# Mutations across an antibody Fv interface with a fungal TUDOR domain

The surface covered by the binder was a polar, largely basic patch of strands and loops, in which lysines and arginines lay beside a glycine-rich turn and a cluster of histidines. It belonged to the TUDOR domain of a hypervirulence associated protein from Agaricomycetes. The binder was an antibody Fv with a heavy chain (HC) and a light chain (LC). Structures and outcomes alike were computed by a model, and no binding was measured.

Target sequence: MASSTDIKDKEGEAIHAGDTVYTKIRGGGREGEVETVYDKSGGVVEGSGEGVRIDVKHPPKVVFTDQHGHQVSHNPGTLTHPKK

Starting binder, HC and LC: VH: QVQLQQPGADLVRPGVSVKLSCKASGYTFTDYPMNWVKQRPGQGLEWIGMIYPIDGDIRLSQKFKDKATLTVDKSSSTAYMQLSSPTSEDSAVYYCARFYNPEEDTDYWGQGTLVTVSA VL: DIVLTQSPASLTVSLGQRATISCRASKSLLDDGINWLEWYQQKPGQPPKLLIYRASTLASGIPARFSGSGSRTDFTLTINPVEADDVATYYCQQGDDLPFTFGGGTKLEIK

Structure prediction before any mutation:
């Protein structure tokens, strides 16, 4: 059950470390397991942040590694949880 | 600074395969797909395909599936495109490009290689 | 493949006036709340230069006299006011689905 303070995907589902998420990009999509979630203040609310090697700008952001092995960050509202 | 370096020209005999290069610098080569674009003289732009250097995955326009072969050399940060069995229709400028990525605000293009297929 | 139709094919305007270039897509480019349409400027002997991405966002270093508008299938590049440096060919590109496709181009000249 999601709380009002959780960082949520575009359908209102709370995003937690280990979740599989998907987002649309140019020409396709990105999918991967959530590693770190930053809230709108830039604080880490999921995961540790220690493995993040990219420059995460303009929180809130969700960091995951996509199907090609790229570590990426995306706005939580652009993500969905694909059917489990 | 991000740069994509391409040779300026290549003169090619019909039927003799040619391999075009695109050397990347100023960024981590394996972090971004590399795109290839064709432009015949005085004409518009056609996307050929792209390759993901990290895993070698390729997306190729159907028009070019039997014409272009995309490869990379990760150790030299270089992308390649081979044109098989060139004809006069393959005479064009060929660009490599790193298209903009989410959370970015620009893209990067090589200067293009002019391929001329002579009789 | 998504077909992009640009109009006009060529355009002549006076310095200081407004130029308007249209791009129509054969399929809606609105996907996940974003219009996946880019505008490029190309001068002879140069690679294309990104002007606008996601239909209406200025690329880094592009002056505000360039603007993009439209949604779904109908998009417009506006140059206002036109300056001498704007003599070029302009292309739209869609980035929604592979293969990426470009419009046929609009050549801008100044009289």
């Amino acid at each position: 059950m999601a709380s009002s303070t959780d960082i949520k995907d575009k359908e209102g589902e709370a995003i937690h470390a280990g979740d599989t998420v998907y987002t649309k990009i140019r020409g396709g999509g990105r999918e991967g397991e959530v590693e770190t979630v930053y809230d709108k203040s830039g604080g880490v609310v999921e995961g540790s942040g220690e493995g993040v090697r990219i420059d995460v700008k303009h929180p809130p952001k969700v960091v995951f590694t996509d199907q090609h092995g790229h570590q990426v960050s995306h706005n939580p509202g652009t993500l969905t949880h694909p059917k489990k | 600074q991000v740069q994509l370096q391409q040779p300026g020209a290549d003169l090619v005999r019909p039927g003799v395969s040619v391999k075009l290069s695109c050397k990347a610098s100023g960024y981590t080569f394996t972090d971004y797909p590399m795109n290839w674009v064709k432009q015949r003289p005085g004409q518009g732009l056609e996307w050929i395909g792209m390759i993901y250097p990290i895993d070698g995955d390729i997306r190729l326009s159907q028009k070019f599936k039997d014409k272009a072969t995309l490869t990379v050399d990760k150790s030299s940060s270089t992308a390649y495109m081979q044109l098989s069995s060139p004809t006069s229709e393959d005479s064009a400028v060929y660009y490599c490009a790193r298209f903009y990525n989410p959370e970015e605000d620009t893209d990067y293009w090589g200067q293009g290689t002019l391929v001329t297929v002579s009789a | 493949d998504i077909v992009l139709t640009q109009s006009p094919a060529s355009l002549t305007v006076s310095l200081g006036q407004r130029a308007t270039i249209s791009c129509r897509a054969s399929k809606s480019l609105l996907d996940d709340g974003i219009n996946w349409l880019e505008w490029y400027q190309q001068k002879p002997g140069q690679p294309p230069k990104l002007l606008i991405y996601r239909a209406s966002t200025l690329a880094s270093g592009i002056p505000a006299r360039f603007s993009g508008s439209g949604s779904r299938t109908d998009f417009t590049l506006t140059i206002n006011p036109v300056e001498a440096d704007d003599v070029a060919t302009y292309y739209c590109q869609q980035g929604d689905d592979l293969p990426f496709t470009f419009g046929g181009g609009t050549k801008l000249e100044i009289k």

Residues were numbered sequentially along each chain. In the starting model, the LC covered target residues Lys10, Lys24, Arg26 and Gly27, largely with acidic and aromatic side chains. HC CDR2 lay over His68, Gly69 and His70, and HC CDR3 reached Ile25, Arg26, Arg30, Lys61 and His74. Each mutant below was built on the incumbent, the best design so far.

## LC CDR3 at the glycine turn

The first mutant combined LC Asp96→Gly + LC Phe100→Leu. Asp96 had formed a salt bridge and a backbone hydrogen bond with target Lys24, plus a backbone-to-backbone hydrogen bond with Gly27; Phe100 had packed against Arg26 and Gly27. In this variant, the predicted interaction with the target was greatly weakened, and the incumbent stayed. The model gave no reliable placement for either new residue. Loss of the acid opposite Lys24 probably contributed, but the pair did not separate the two effects.

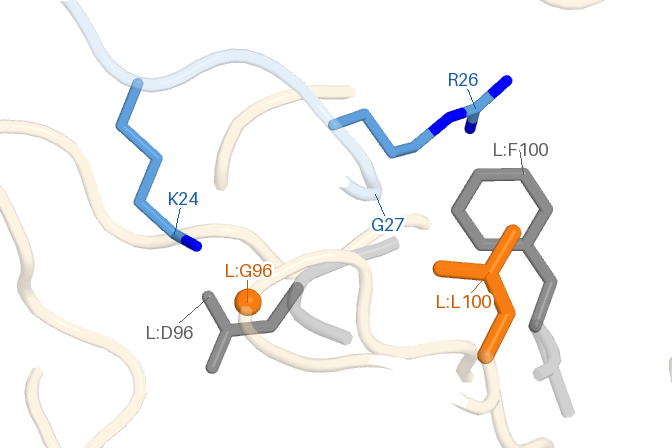
LC Asp96→Gly + LC Phe100→Leu near target Lys24, Arg26 and Gly27, with the old side chains gray, the new ones orange and the target blue. These views use one predicted model apiece and draw its polar contacts as dashes; the description keeps to bonds found in a majority of the models.

LC Phe100→Leu was then tested alone, at the same contact with Arg26 and Gly27. Engineered into the incumbent, it was predicted to loosen binding, and it was not kept. Leu100 only grazed Gly27, and the Asp96 backbone bond to Gly27 disappeared. New contacts to Arg26 from HC Asp107, LC Glu38 and LC Tyr40 did not compensate. The smaller, non-aromatic side chain probably covered the turn less well.

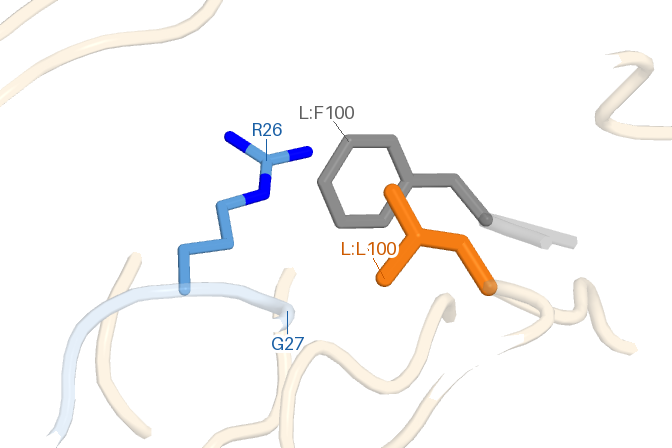
LC Phe100→Leu beside target Arg26 and Gly27.

## HC CDR1 at the histidine edge

HC Tyr32→His changed a residue that made only marginal contact with target His70. With the mutation in place, the binder was predicted to outperform the incumbent, and His32 was carried forward. His32 touched His70 just as lightly as the tyrosine had, so the contacts did not explain the gain.

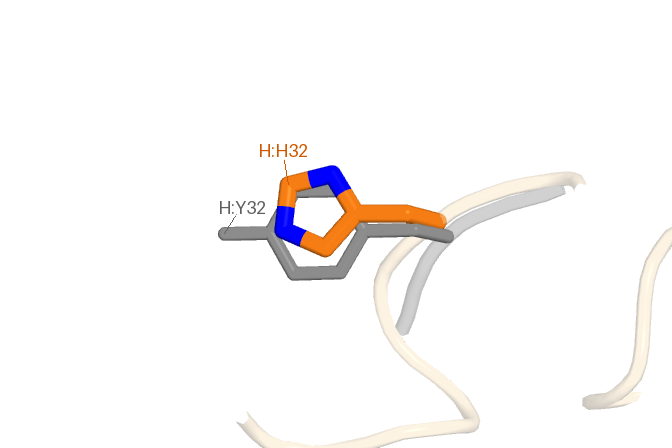
HC Tyr32→His, with no target residue close enough to be drawn.

## LC side chains around Arg26 and Lys24

LC Gln93→Trp replaced a side chain that had hydrogen-bonded to target Arg26. The short version: binding was likely much worse, and Gln93 was retained. Trp93 made only slight contact with Arg26, although LC Tyr40 gained a hydrogen bond to it. The likely problem was the exchange of a compact polar group for a bulky, mostly nonpolar one.

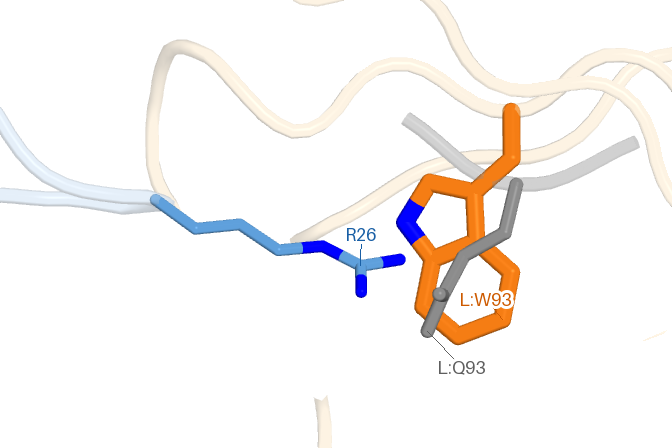
LC Gln93→Trp at target Arg26.

LC Asp31→Trp altered CDR1, where Asp31 had lain against target Lys24. In this variant, the interaction with the target was predicted to be weakened, and the incumbent was unchanged. Trp31 still packed against Lys24, but neighboring LC Asp32 no longer did. Removing a negative charge beside a lysine was a plausible cause.

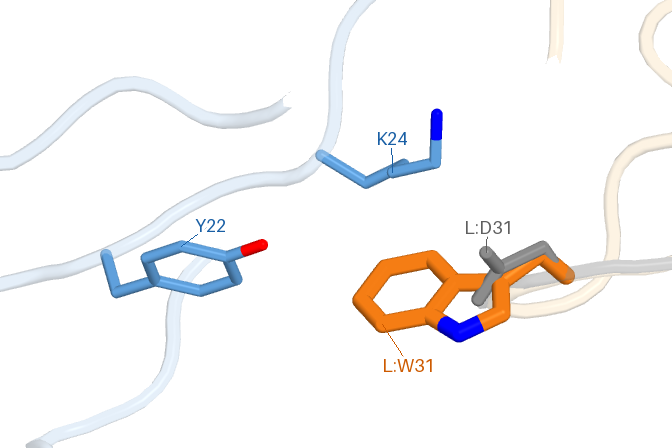
LC Asp31→Trp near target Tyr22 and Lys24.

## HC CDR3 along the strand

HC Asn101→Glu addressed target Arg30. Asn101 had hydrogen-bonded to this arginine in the starting model, but made only marginal contact with it in the incumbent. Engineered into that design, the mutation was predicted to tighten binding, and Glu101 was carried forward. It formed a salt bridge with Arg30, while HC Glu103 gained a hydrogen bond to Asn75. The acid's charge, opposite to that of arginine, probably explained the gain.

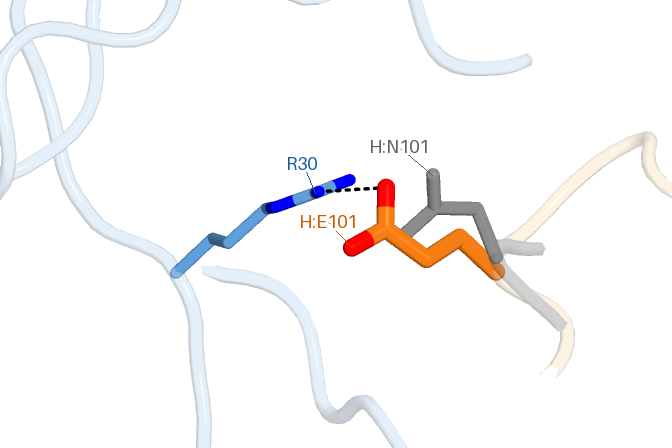
HC Asn101→Glu opposite target Arg30.

HC Pro102→Thr changed the adjacent residue, which had packed against target Ile25 and His74. With Thr102 in place, the binder was predicted to underperform the incumbent, so Pro102 remained. Thr102 skimmed Ser73 and His74 and lost Ile25. HC Glu104 gained a salt bridge with Lys61 and packing on His58, whereas HC Asp55 stopped packing on His68. The smaller nonpolar surface of threonine may have mattered.

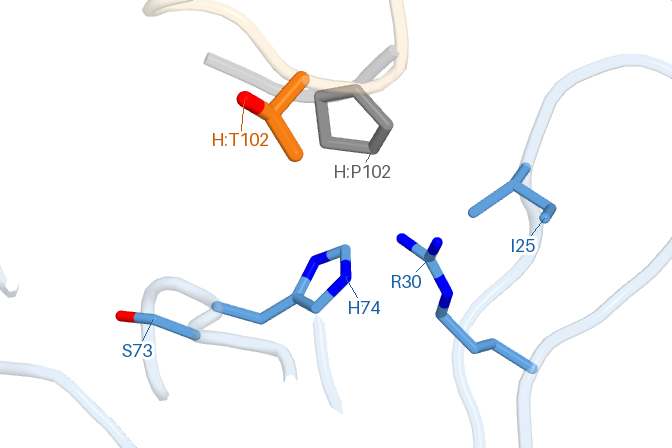
HC Pro102→Thr near target Ile25, Arg30, Ser73 and His74.

## HC CDR2 over the histidines

HC Pro53→Thr altered a residue with no steady target contact. The short version: binding was likely worse, and the mutation was dropped. Thr53 made no steady contact either, while neighboring HC Ile54 lost its packing on His68. A change in the loop could have caused that loss, but the contacts left the point open.

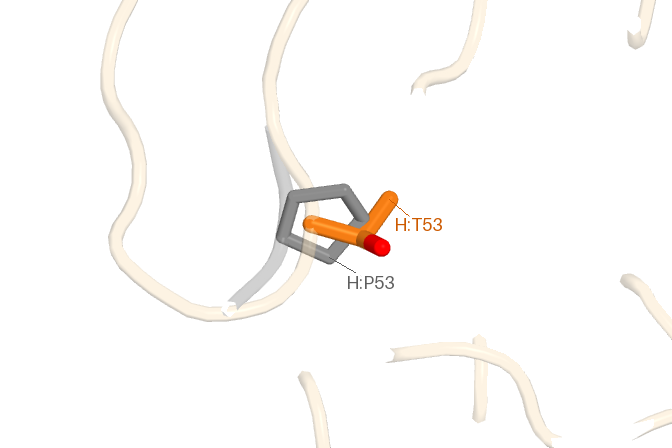
HC Pro53→Thr, with the old binder laid onto the new pose and no target residue close enough to be drawn.

The next mutant paired HC Asp55→Lys + HC Glu104→Asp. Asp55 had hydrogen-bonded to target His68 and packed on it; Glu104 had made no steady contact. In this variant, the interaction was predicted to be preserved at about the same strength, and the incumbent stayed. Lys55 hydrogen-bonded to the backbone of Gln67 and still packed on His68; Asp104 remained uninvolved. HC Asp57 exchanged packing on His68 for a hydrogen bond, and Ile54 lost its packing there. In CDR1, HC Asp31 gained a salt bridge with target Arg53 and a backbone hydrogen bond to His70, replacing the one from HC Thr30. These gains and losses may have offset one another.

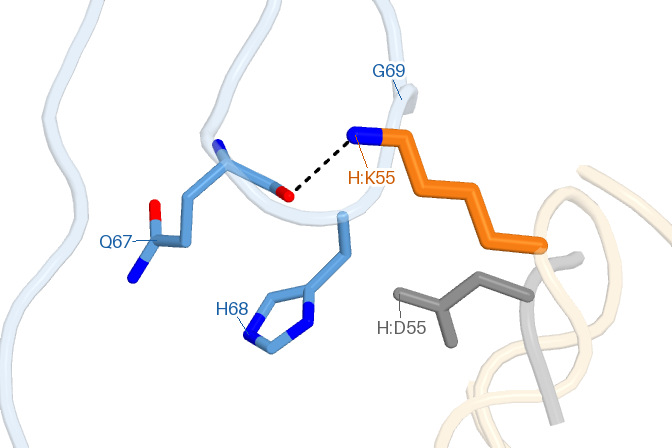
HC Asp55→Lys near target Gln67, His68 and Gly69.

HC Tyr52→His + HC Pro102→Phe joined two loops. Tyr52 had packed on target His68 and His70, and Pro102 on Ile25 and His74. Engineered together into the incumbent, the mutations were predicted to loosen binding, and neither was adopted. His52 kept both histidine contacts, but Phe102 kept only His74, and the hydrogen bond from HC Glu103 to Asn75 was lost. The larger Phe102 may have fitted poorly, though the pair did not isolate its effect.

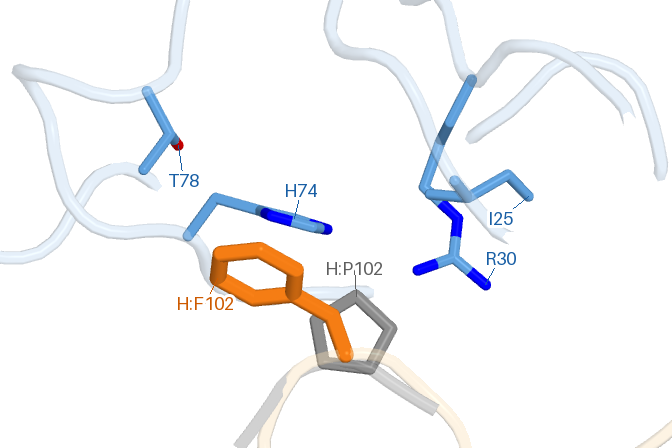
HC Pro102→Phe near target Ile25, Arg30, His74 and Thr78.

## Charged positions and the LC turn

HC Glu101→Trp + LC Asp32→Trp replaced two acids. Glu101 had paired with target Arg30; Asp32 had formed a salt bridge with Lys10 and packed on Lys24. With both mutations in place, the binder was predicted to underperform the incumbent, and both acids were kept. Trp101 packed on Ile25, and Trp32 spread over Lys10, Tyr22, Thr23, Lys24 and Thr80. LC Asp31 gained a salt bridge with Lys24, but HC Glu103 lost Asn75. The broader aromatic contact probably did not repay the two lost charge pairs.

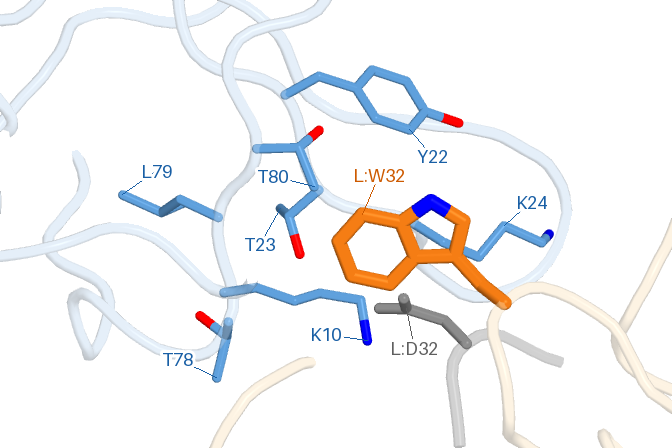
LC Asp32→Trp near target Lys10, Tyr22, Thr23, Lys24, Thr78, Leu79 and Thr80.

LC Gly95→Val affected a residue joined to target Gly27 by a backbone-to-backbone hydrogen bond. The short version: binding was likely much worse, and the glycine stayed. Val95 kept that bond and packed on Arg26, but HC Pro102 lost Ile25 and His74, and HC Glu103 lost Asn75. The added bulk may have disturbed how the two chains sat on the target.

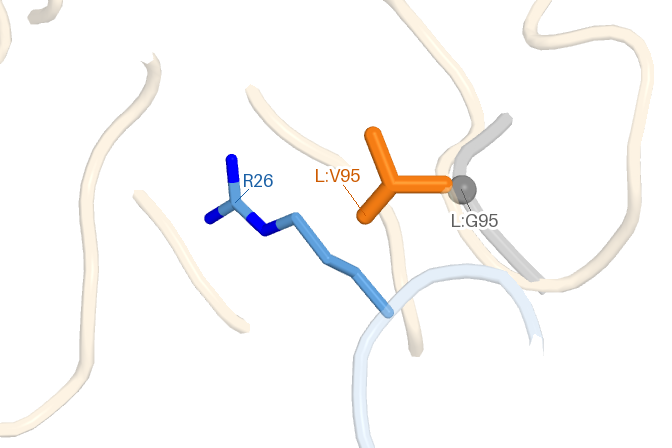
LC Gly95→Val beside target Arg26.

LC Gly33→Asp introduced an acid where the glycine had made no steady contact. In this variant, the interaction was predicted to be preserved, with no clear change, and the mutation was not carried forward. Asp33 formed a salt bridge with target Lys10, already paired with LC Asp32, while HC Glu103 lost its hydrogen bond to Asn75. The second acid may therefore have been partly redundant.

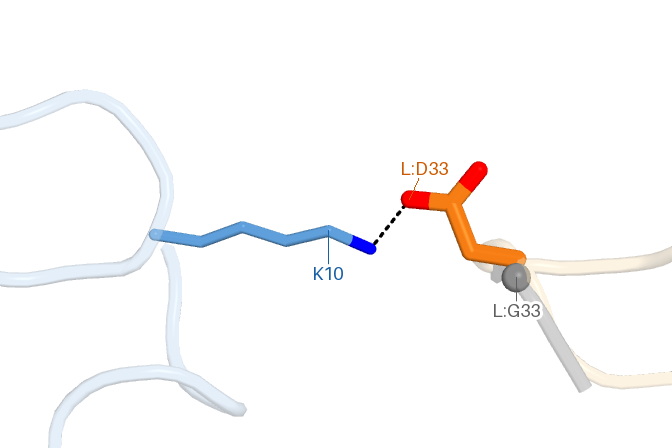
LC Gly33→Asp near target Lys10.

## HC CDR2 and the facing LC aromatic

HC Pro53→Thr + HC Asp55→Lys brought together two mutations seen earlier in other settings. Pro53 had no steady contact, and Asp55 hydrogen-bonded to and packed on target His68. Engineered into the incumbent, the pair was predicted to tighten binding, and both mutations were carried forward. Thr53 made a backbone hydrogen bond to His70; Lys55 bonded to the backbone of Gln67 and packed on His68. HC Asp57 gained a hydrogen bond to His68, while Ile54 lost its packing there. The added polar contacts probably helped, but the gain belonged to the pair.

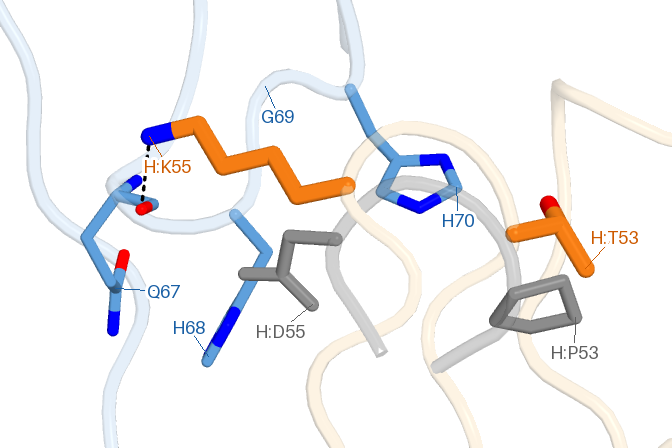
HC Pro53→Thr + HC Asp55→Lys near target Gln67, His68, Gly69 and His70.

HC Tyr52→Arg + LC Phe100→Trp changed two aromatic contacts: Tyr52 on target His68 and His70, and Phe100 on Arg26 and Gly27. With both in place, the binder was predicted to fall far short of the incumbent, and the original residues stayed. Neither new side chain could be placed reliably. Loss of the tyrosine's aromatic surface or the greater size of tryptophan could have contributed, but the effects were not separated.

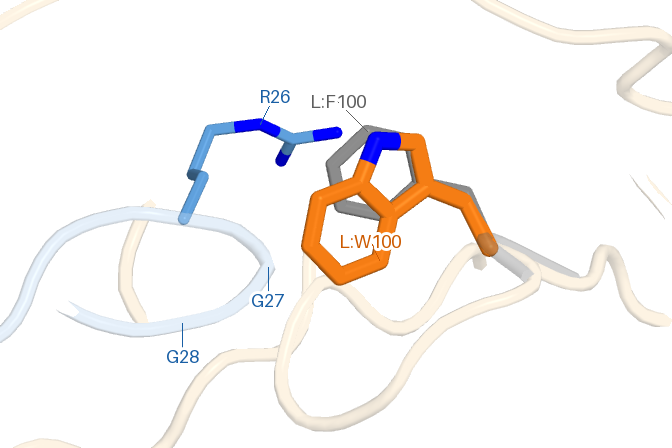
LC Phe100→Trp near target Arg26, Gly27 and Gly28, with the variant laid onto the earlier design's pose.

## HC CDR3 and the Arg26 contact

HC Pro102→Thr was tested again, now with Thr53 and Lys55 present; Pro102 still packed on target Ile25 and His74. The short version: likely no real change, and Pro102 was retained. Thr102 again only brushed Ser73 and His74. This time HC Glu104 paired with Lys61, HC Asp107 paired with Arg26, and LC Glu38 packed on Arg26, while LC Asp96 lost its backbone bond to Gly27. The new charge pairs may have offset the lost packing.

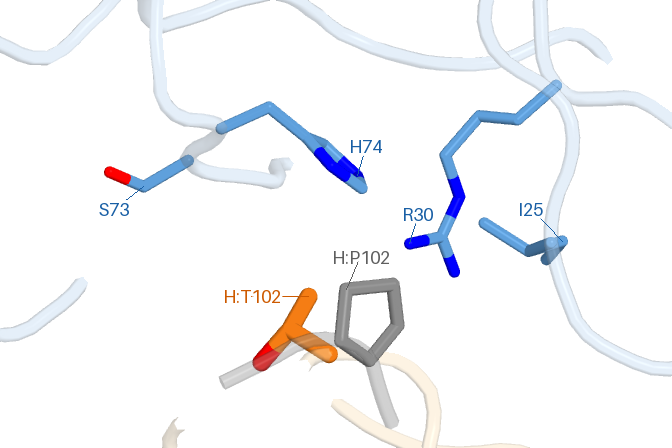
HC Pro102→Thr in the later incumbent, near target Ile25, Arg30, Ser73 and His74.

LC Glu38→Arg reversed the charge of a residue that had formed a salt bridge with target Arg26. In this variant, the interaction was predicted to be greatly weakened, and Glu38 was kept. Arg38 lay against Arg26 with like charges close together. HC Tyr100 lost its packing on Arg26, and LC Asp96 lost its backbone bond to Gly27. Charge repulsion was the likeliest reason.

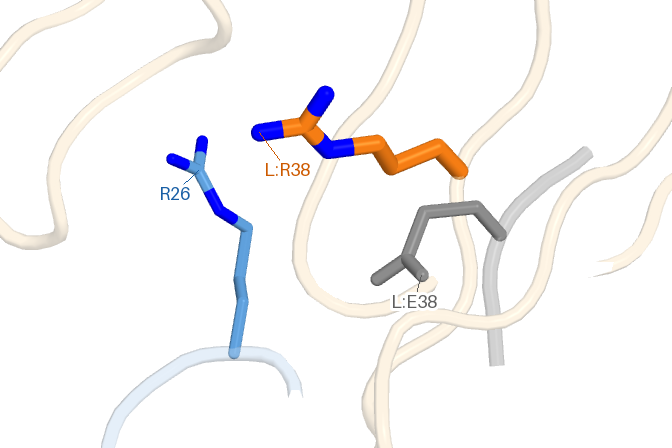
LC Glu38→Arg at target Arg26.

The best design overall therefore carried HC Tyr32→His, HC Asn101→Glu, HC Pro53→Thr and HC Asp55→Lys, with the LC unchanged. It was predicted to bind far better than the starting design, and its modelled interface was confident.

Final binder, HC and LC: VH: QVQLQQPGADLVRPGVSVKLSCKASGYTFTDHPMNWVKQRPGQGLEWIGMIYTIKGDIRLSQKFKDKATLTVDKSSSTAYMQLSSPTSEDSAVYYCARFYEPEEDTDYWGQGTLVTVSA VL: DIVLTQSPASLTVSLGQRATISCRASKSLLDDGINWLEWYQQKPGQPPKLLIYRASTLASGIPARFSGSGSRTDFTLTINPVEADDVATYYCQQGDDLPFTFGGGTKLEIK

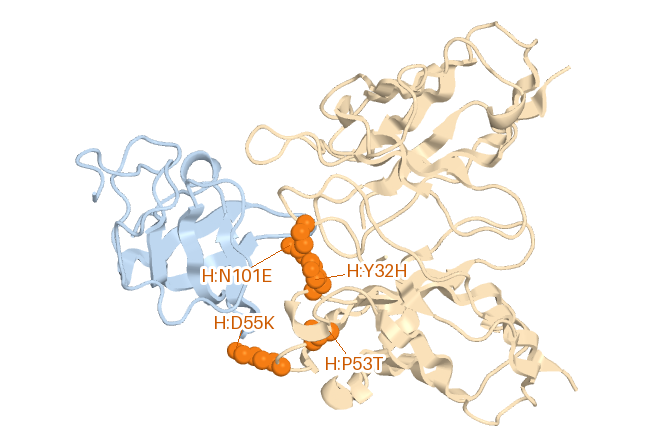
The whole final complex, with the target pale blue, the binder pale orange and the side chains that differ from the start shown as orange spheres.

## What this target surface wants from a binder

The predictions favored acids opposite the basic residues: LC Glu38 at target Arg26, HC Glu101 at Arg30, and LC Asp31 near Lys24. LC Asp32 at Lys10 and LC Asp96 at Lys24 fitted the same pattern, although each was replaced only alongside another residue. An extra acid at LC 33 brought no clear gain.

Around Arg26 and Gly27, the predictions favored phenylalanine over leucine at LC 100, the polar glutamine over tryptophan at LC 93, and glycine over valine at LC 95. Tryptophan at LC 100 was tried only within a pair.

Over the histidines, the favored HC CDR2 combined Thr53 with Lys55; Thr53 alone was unfavorable in an earlier background. Keeping Tyr52 was the cautious choice, since both mutants that replaced it did worse, each with a second change. HC Pro102 was useful but dependent on context, as threonine was unfavorable once and neutral later. His32 was favored for reasons the contacts did not show.

The main things to avoid were a positive charge facing Arg26, the loss of acids beside lysine or arginine, and added bulk at the LC glycine turn.